Nanobody design against a PqqD family protein

The target is a PqqD family protein from Microbacteriaceae.

Target sequence: MTAEVLPVHHGEPAVPVRRAAALAIVDSDDRLVVLRLDDERCEPHVLRGTAIALWREIDGERSADAIIEALVERFDADFGTVRRDVLACLDTMRRTGLIEREQFGSP

Starting nanobody, numbered sequentially along the chain: QVQLQESGGGLVQAGGSLRLSCKASGILIEDFIVTWYRQAPGKERELVALILPGGISKTVDSVKGRFTISRDNVQNTVYLEMNNLKPEDTAVYYCNALDIYTLEDYWGQGTQVTVSS

Backbone model:
Amino acid sequence: MTAEVLPVHHGEPAVPVRRAAALAIVDSDDRLVVLRLDDERCEPHVLRGTAIALWREIDGERSADAIIEALVERFDADFGTVRRDVLACLDTMRRTGLIEREQFGSP
Amino acid sequence: QVQLQESGGGLVQAGGSLRLSCKASGILIEDFIVTWYRQAPGKERELVALILPGGISKTVDSVKGRFTISRDNVQNTVYLEMNNLKPEDTAVYYCNALDIYTLEDYWGQGTQVTVSS
Repeated sequence: MTAEVLPVHHGEPAVPVRRAAALAIVDSDDRLVVLRLDDERCEPHVLRGTAIALWREIDGERSADAIIEALVERFDADFGTVRRDVLACLDTMRRTGLIEREQFGSP
Repeated sequence: QVQLQESGGGLVQAGGSLRLSCKASGILIEDFIVTWYRQAPGKERELVALILPGGISKTVDSVKGRFTISRDNVQNTVYLEMNNLKPEDTAVYYCNALDIYTLEDYWGQGTQVTVSS
């Protein structure tokens, strides 16, 4: 099995995950709401469950692989399950503009 | 019953100033995400500024440095201070209060701002 930090099957595995620049965030114990200031409708994006934990790990410094490892350790969880869920959640966050896109114009 | 009432709109010369108020009843406005939107005739409603329950405020780039959003918890009111107004700021301004737990929102009826050159 190839490690996530190796440049084989994950495109840019060492690229840091970064939150989008123009956000307003309410981060409370059981509720995380993110609003995009560059969205004229400013519809709320509610993060629930493990998405909250993922969001709190996004620091602009760590890659998706590093974040997955941190979450696996923190929750003593199955690596395969965490990886699948994190990558899907990051994809959703990227498509909805909550984290930075690497290839804008290629959704 | 939740009600939001905007006030403070009117006609002003370019370069002038106005302060809009959004007074709430039936809720504690400090517990809501309060957002000012504006809508010019024939255009989509657009975000202008918001203030979070914790007091952090944000404005969009097009009005940054000219508009300031603030909250007075005693008066249960959110304000939009608009300075250096331009004709393109002409619109009906609406306040919206969003409950972060239920995701229900409440709207005022709007207040007209008209900026003449």

All structures and binding outcomes here are predictions from modelled interfaces, not measurements.

1. Is the target predicted to be bound less tightly after I33->T in the binder? Yes, much less tightly than by the starting design, our reference. In CDR1, the binder's I33 only grazes the target's V33, yet with threonine the model finds no reliable binding arrangement. Threonine is smaller and carries a hydroxyl, so one possible reading is that this site prefers a wholly nonpolar side chain.

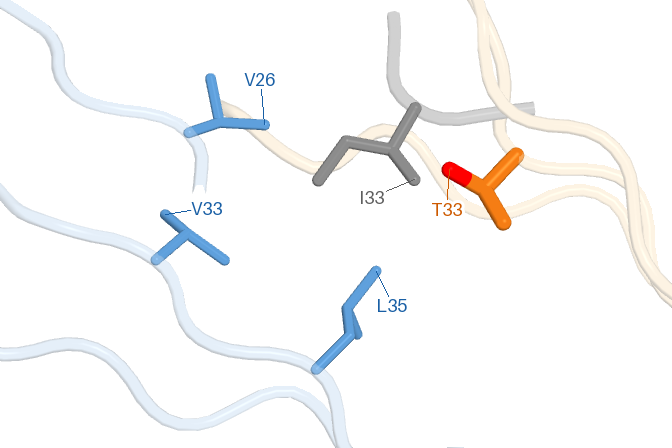
I33->T near the target's V26, V33 and L35, with the old side chain gray, the new one orange and target residues blue. Here and below, any dashes link polar atoms that lie close in one sampled model; a bond that most other predictions lack is treated as absent in the text.

2. Does the variant combining L52->I, Y101->H and L103->Y show enhanced predicted affinity over the reference? No, it is greatly diminished. The binder's L52, in CDR2, rests on the target's V26. In CDR3, Y101 lies against the target's R31 and makes a backbone hydrogen bond to it, while L103 meets the target's V46. The variant cannot be placed with confidence, and with three contacts altered together, no single replacement can be blamed.

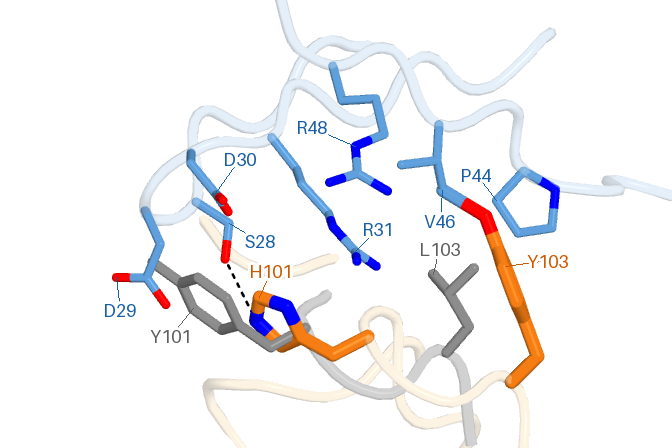
Y101->H and L103->Y, with target residues including R31, P44 and V46.

3. What do I33->P, P53->S and L103->K together do to the binder's predicted affinity? They lower it sharply. The binder's I33 and P53 (CDR2) lightly touch the target's V33 and V26, respectively, and L103 sits on the target's V46. No dependable complex emerges afterwards. Adding or removing proline could reshape a loop, and lysine brings a charge to a nonpolar contact, but these effects cannot be separated.

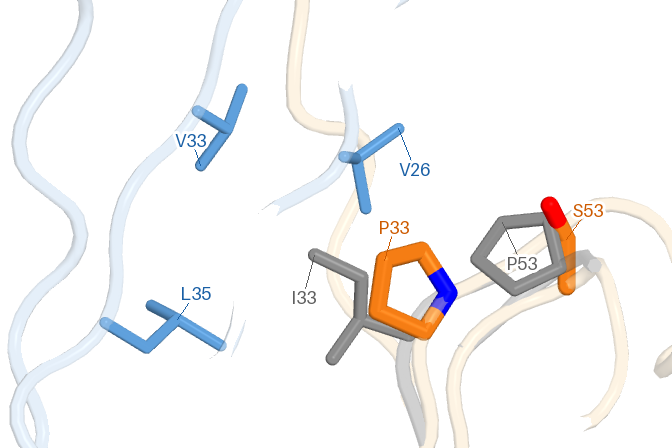
P53->S and I33->P, laid onto the reference pose, near the target's V26, V33 and L35.

4. Will the modelled binding be looser after P53->L? Yes, far looser. The binder's P53 just brushes V26 on a target strand, and a longer nonpolar side chain might seem a way to enlarge that contact. Instead, the binder's position becomes uncertain. Proline's ring restricts the backbone, so its value may lie in shaping CDR2.

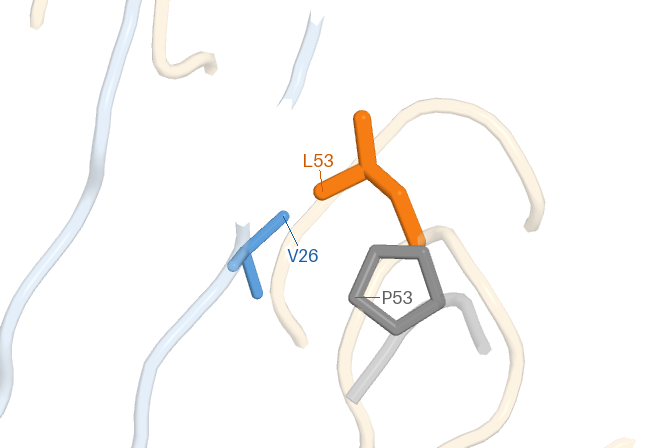
P53->L beside the target's V26.

5. Does the Y101->F variant improve on the reference's predicted affinity? No, it falls far short. The binder's Y101 leans on the target's R31 and hydrogen-bonds to it through the backbone. Phenylalanine keeps both ring and backbone, dropping only the hydroxyl, yet yields no trustworthy pose. The hydroxyl may suit these polar surroundings, though no identified contact accounts for its importance.

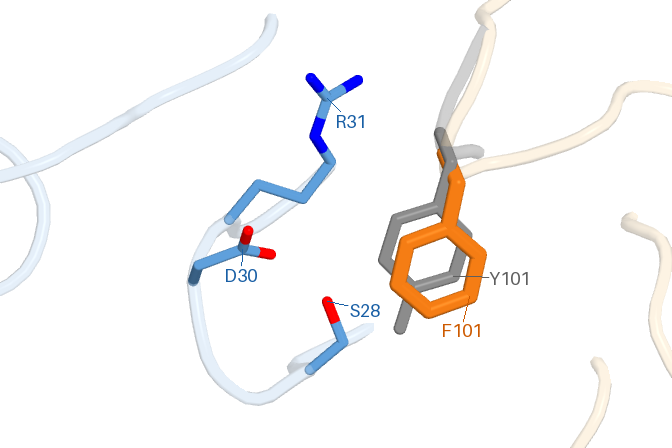
Y101->F with the target's S28, D30 and R31.

6. What does L98->I do to predicted affinity for the target? It cuts it severely. The binder's L98, in CDR3, has no lasting contact with the target in the reference, and the isoleucine variant has no convincing placement. The contacts do not explain this result. Isoleucine branches closer to the backbone, which might disturb the base of the loop.

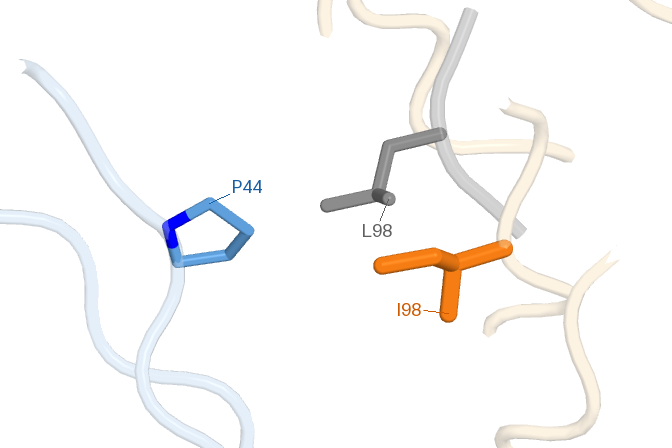
L98->I near the target's P44.

7. Is the target expected to be held less tightly after I100->L? Yes, by a wide margin. The binder's I100, in CDR3, presses against the target's V33 and makes a backbone hydrogen bond to the target's R31. With leucine, the model no longer settles on a pose. The two side chains match in size and are both nonpolar, which suggests that shape matters against this strand.

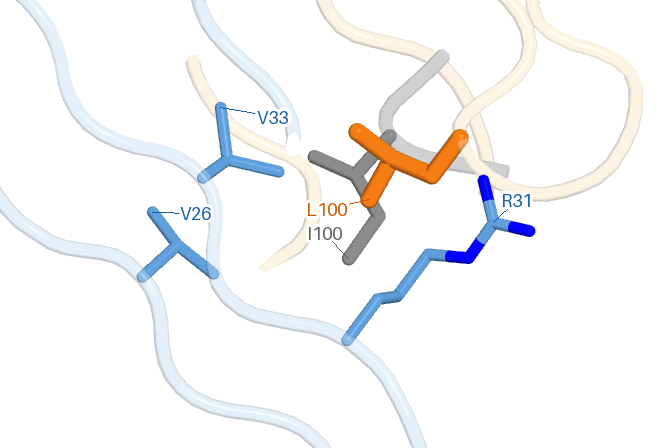
I100->L among the target's V26, R31 and V33.

8. Does the Y101->E variant show enhanced affinity in the prediction? No, it is diminished, though less drastically than in the preceding variants. A negative charge might seem a natural partner for the target's R31, but the variant gives no secure pose in which to see such a pairing. Glutamate gives up the ring that lies against R31, and the target's neighboring D30 could repel it. Together with the phenylalanine result, this suggests that both ring and hydroxyl are useful.

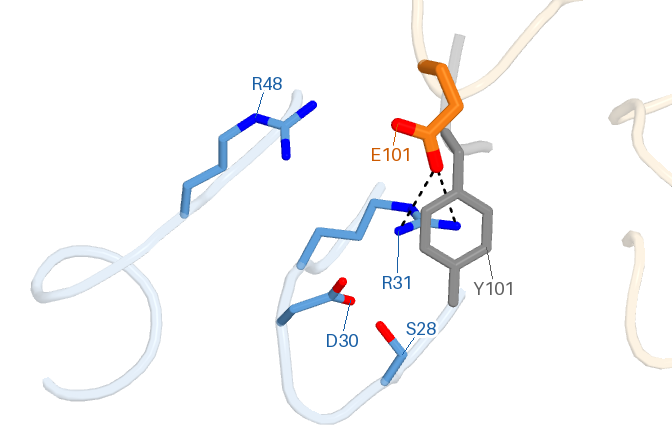
Y101->E with the target's S28, D30, R31 and R48.

9. What do P53->D, I100->N and L103->F do to the computed affinity? They reduce it greatly. In the reference, these binder positions touch the target's V26, V33 and V46, respectively. The variant offers polar groups to two of those valines and a bulky ring to the third, and its docking is unresolved. Any of these could be a poor match, and the combination does not tell us which.

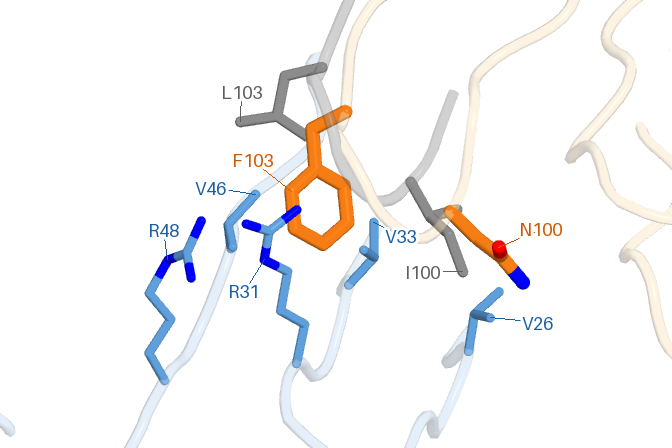
I100->N and L103->F, with target residues including R31, V33 and V46.

10. Will the predicted grip on the target weaken after L103->G? Yes, substantially. The binder's L103 covers V46 on a target strand, whereas glycine has no side chain to offer, and the complex becomes uncertain. This lone replacement suggests that nonpolar bulk at position 103 matters, although glycine may also make CDR3 too flexible.

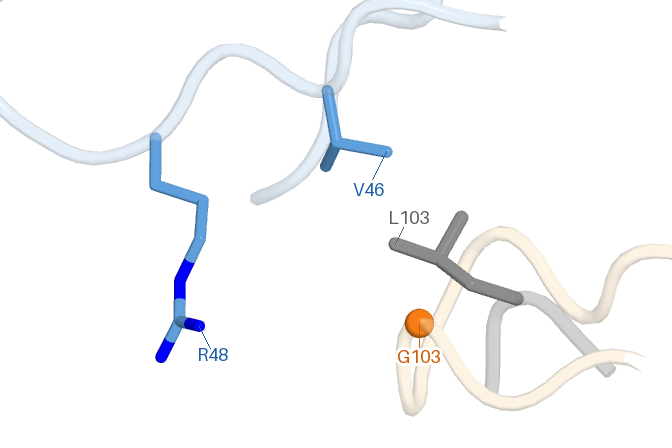
L103->G near the target's V46 and R48.

11. Does the K58->R variant have higher predicted affinity than the reference? No, much lower. The binder's K58, in CDR2, lies against L37 in a target loop, a contact that probably uses the lysine's hydrocarbon stem. Arginine preserves the positive charge but leaves no credible pose. Its broader tip may be hard to accommodate here.

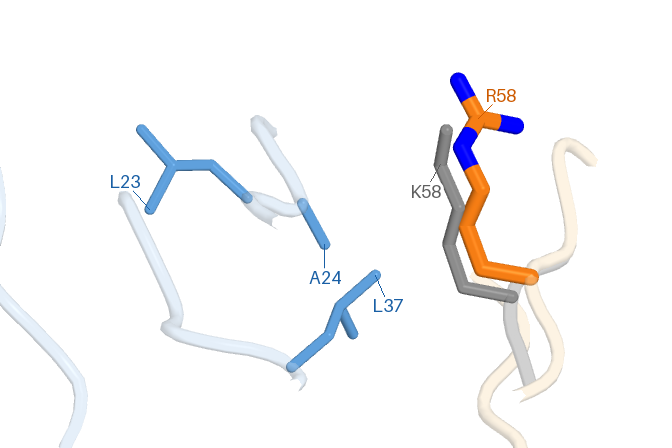
K58->R with the target's L23, A24 and L37.

12. What does L50->Y do to the binder's modelled affinity? It lowers it a great deal. The binder's L50, in CDR2, meets the target's L35, pairing two nonpolar side chains. With tyrosine, the binder cannot be positioned reliably. A large, rigid ring with a polar end probably fits this part of the strand less well than leucine does.

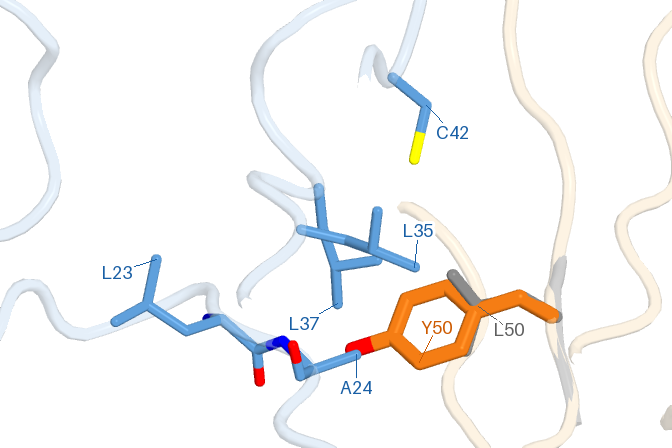
L50->Y, laid onto the reference pose, with target residues including A24, L35 and L37.

13. Is binding predicted to be less tight after P53->Y? Yes, far less tight. The binder's light touch on the target's V26 gives way to an ill-defined complex. Both leucine and tyrosine now fare poorly as single replacements here, which fits a need for proline's compact size, its backbone constraint, or both.

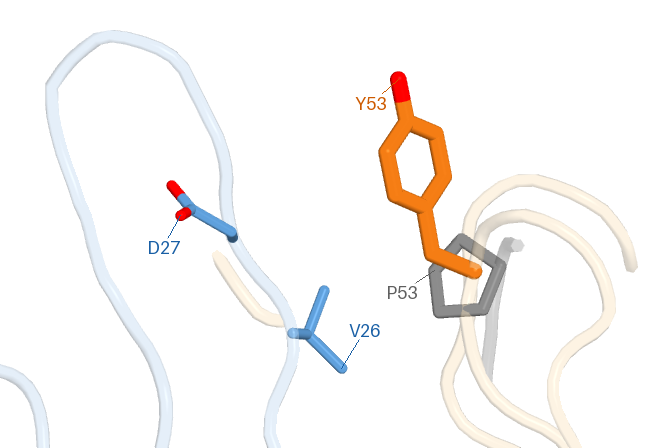
P53->Y beside the target's V26 and D27.

14. Does the K58->L variant show enhanced computed affinity? No, it is plainly diminished, though the loss is smaller than with arginine. Leucine looks like a suitable partner for the target's L37, which the binder's lysine touches, yet no firm pose results. Apparently, neither keeping the charge nor offering nonpolar bulk is enough at this position.

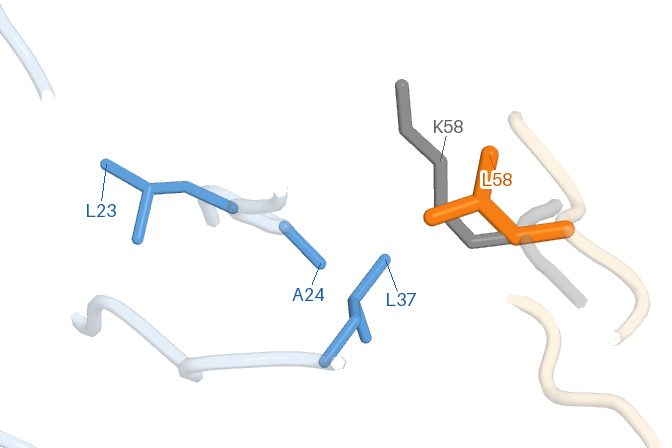
K58->L with the target's L23, A24 and L37.

15. What do K58->G, L103->I and D105->R together do to predicted affinity? They raise it, and this variant becomes the reference. The binder's G58 gives up the contact with the target's L37. I103 keeps the target's V46 and also reaches its P44. In CDR3, where D105 had no steady partner, R105 hydrogen-bonds to the backbone of the target's C42. Meanwhile, the binder's I100 and Y101 stop packing against the target's V33 and R31. The new contacts around C42 and P44 may outweigh these losses, but no one replacement can take the credit.

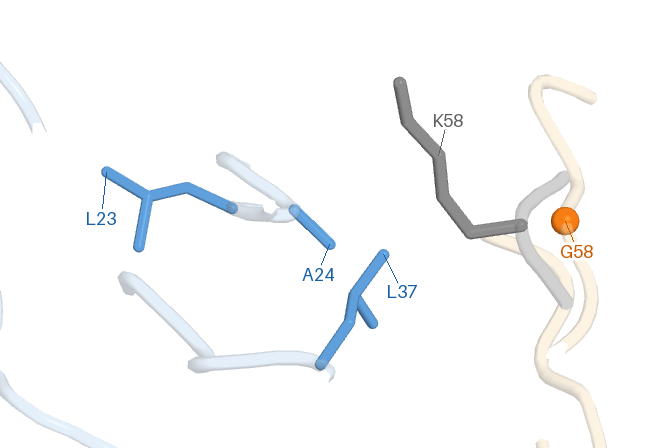
K58->G with the target's L23, A24 and L37.

16. Will the target be bound less tightly in the model after I33->V? No, more tightly, and the replacement is carried into a new reference. Before the change, the binder's I33 contacts the target's V26 and L35, and afterwards its valine touches only L35. A slightly smaller side chain may let the surrounding surfaces settle together. Valine resembles threonine in shape but lacks the hydroxyl, supporting a nonpolar preference here, although the two are tested in different backgrounds.

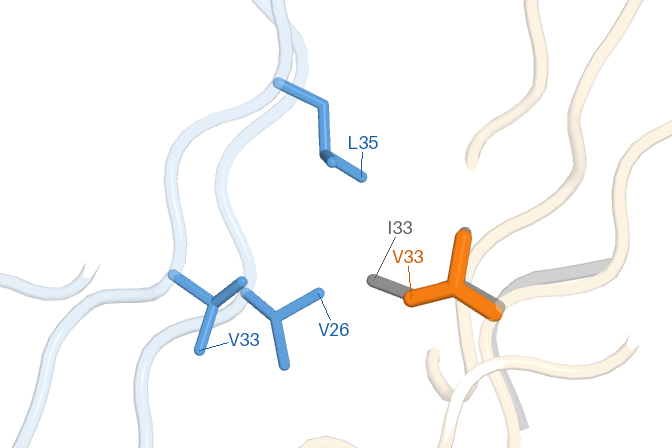
The binder's I33->V near the target's V26, V33 and L35.

17. Does the V34->M variant show enhanced predicted affinity over the reference? Yes, it is enhanced, and M34 is kept as the reference advances. Neither residue at this CDR1 position steadily touches the target, and the binder's framework residue Y37 even loses its packing against the target's R41. The contacts therefore do not explain the gain. Methionine may act indirectly, through the nanobody's internal packing.

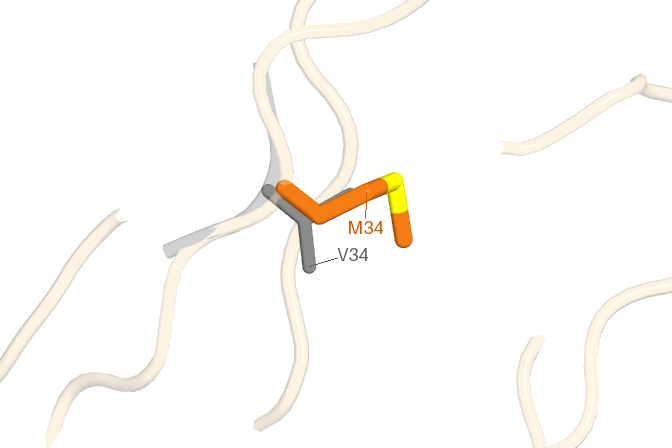
V34->M, with no target residue close enough to be drawn.

18. What does G54->D do to the binder's predicted affinity? Nothing meaningful, so the reference stays as it is. Neither glycine nor aspartate at this CDR2 position makes a stable contact with the target. Elsewhere, the binder's Y101 gains a hydrogen bond to the target's D29, a reminder that an added bond need not improve the interface as a whole.

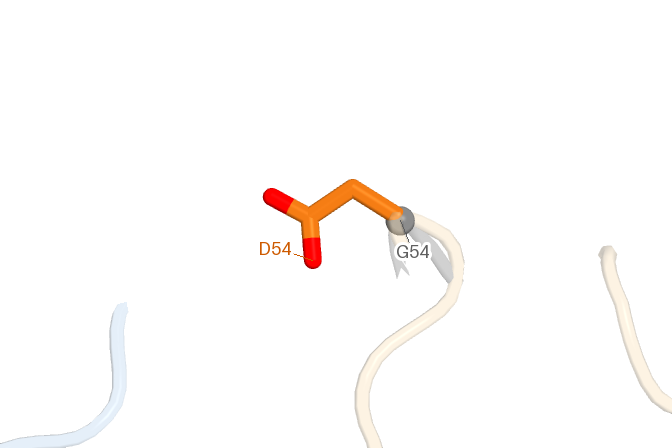
G54->D, with no target residue near enough to be shown.

The best design is variant 17, carrying I33->V, V34->M, K58->G, L103->I and D105->R. Its predicted binding is far better than that of the starting design, and its interface is modelled with confidence.

Final sequence: QVQLQESGGGLVQAGGSLRLSCKASGILIEDFVMTWYRQAPGKERELVALILPGGISGTVDSVKGRFTISRDNVQNTVYLEMNNLKPEDTAVYYCNALDIYTIERYWGQGTQVTVSS

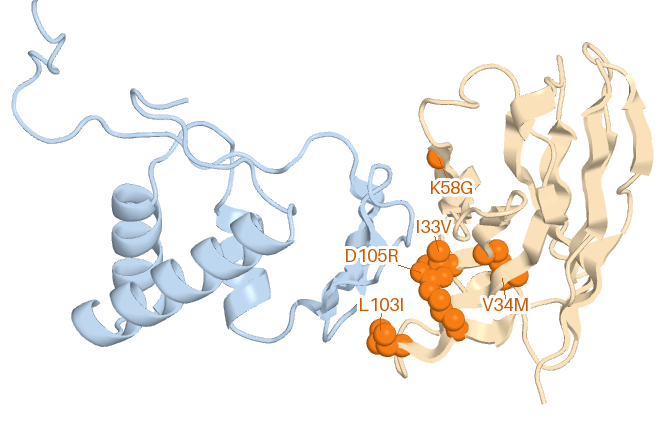
The whole final complex, with the target pale blue, the binder pale orange and side chains that differ from the start as orange spheres.

The predictions favor a binder that covers the target's nonpolar strand residues with modestly sized aliphatic side chains. In the final design, the binder's V33 meets the target's L35, L50 spans A24, L35 and L37, L52 meets A24 and V26, and P53 rests on V26. The binder's I100 packs against the target's V26 and V33, while L98 and I103 share the target's P44, with I103 also covering V46.

Around this patch, the predictions favor hydrogen bonds involving the backbone. The binder's I100 and Y101 both bond through their backbones to the target's R31, against which Y101 again packs. The binder's Y37 and R105 bond to the backbone of the target's R41 and C42, respectively. Framework L47 contacts the target's L37, E40 and C42 and pairs its backbone with E40. The binder's E46 also lies against E40, a meeting of like charges that no variant tests.

The preferred residues are thus valine at binder position 33, methionine at 34, leucine at 50 and 98, proline at 53, isoleucine at 100 and tyrosine at 101, with G58, I103 and R105 supported only as a set. The predictions argue against threonine at 33, tyrosine at 50, bulky residues at 53, arginine or leucine at 58, and glycine at 103. They also urge caution with seemingly mild swaps, since L98->I, I100->L and Y101->F each bring a large predicted loss in the starting design.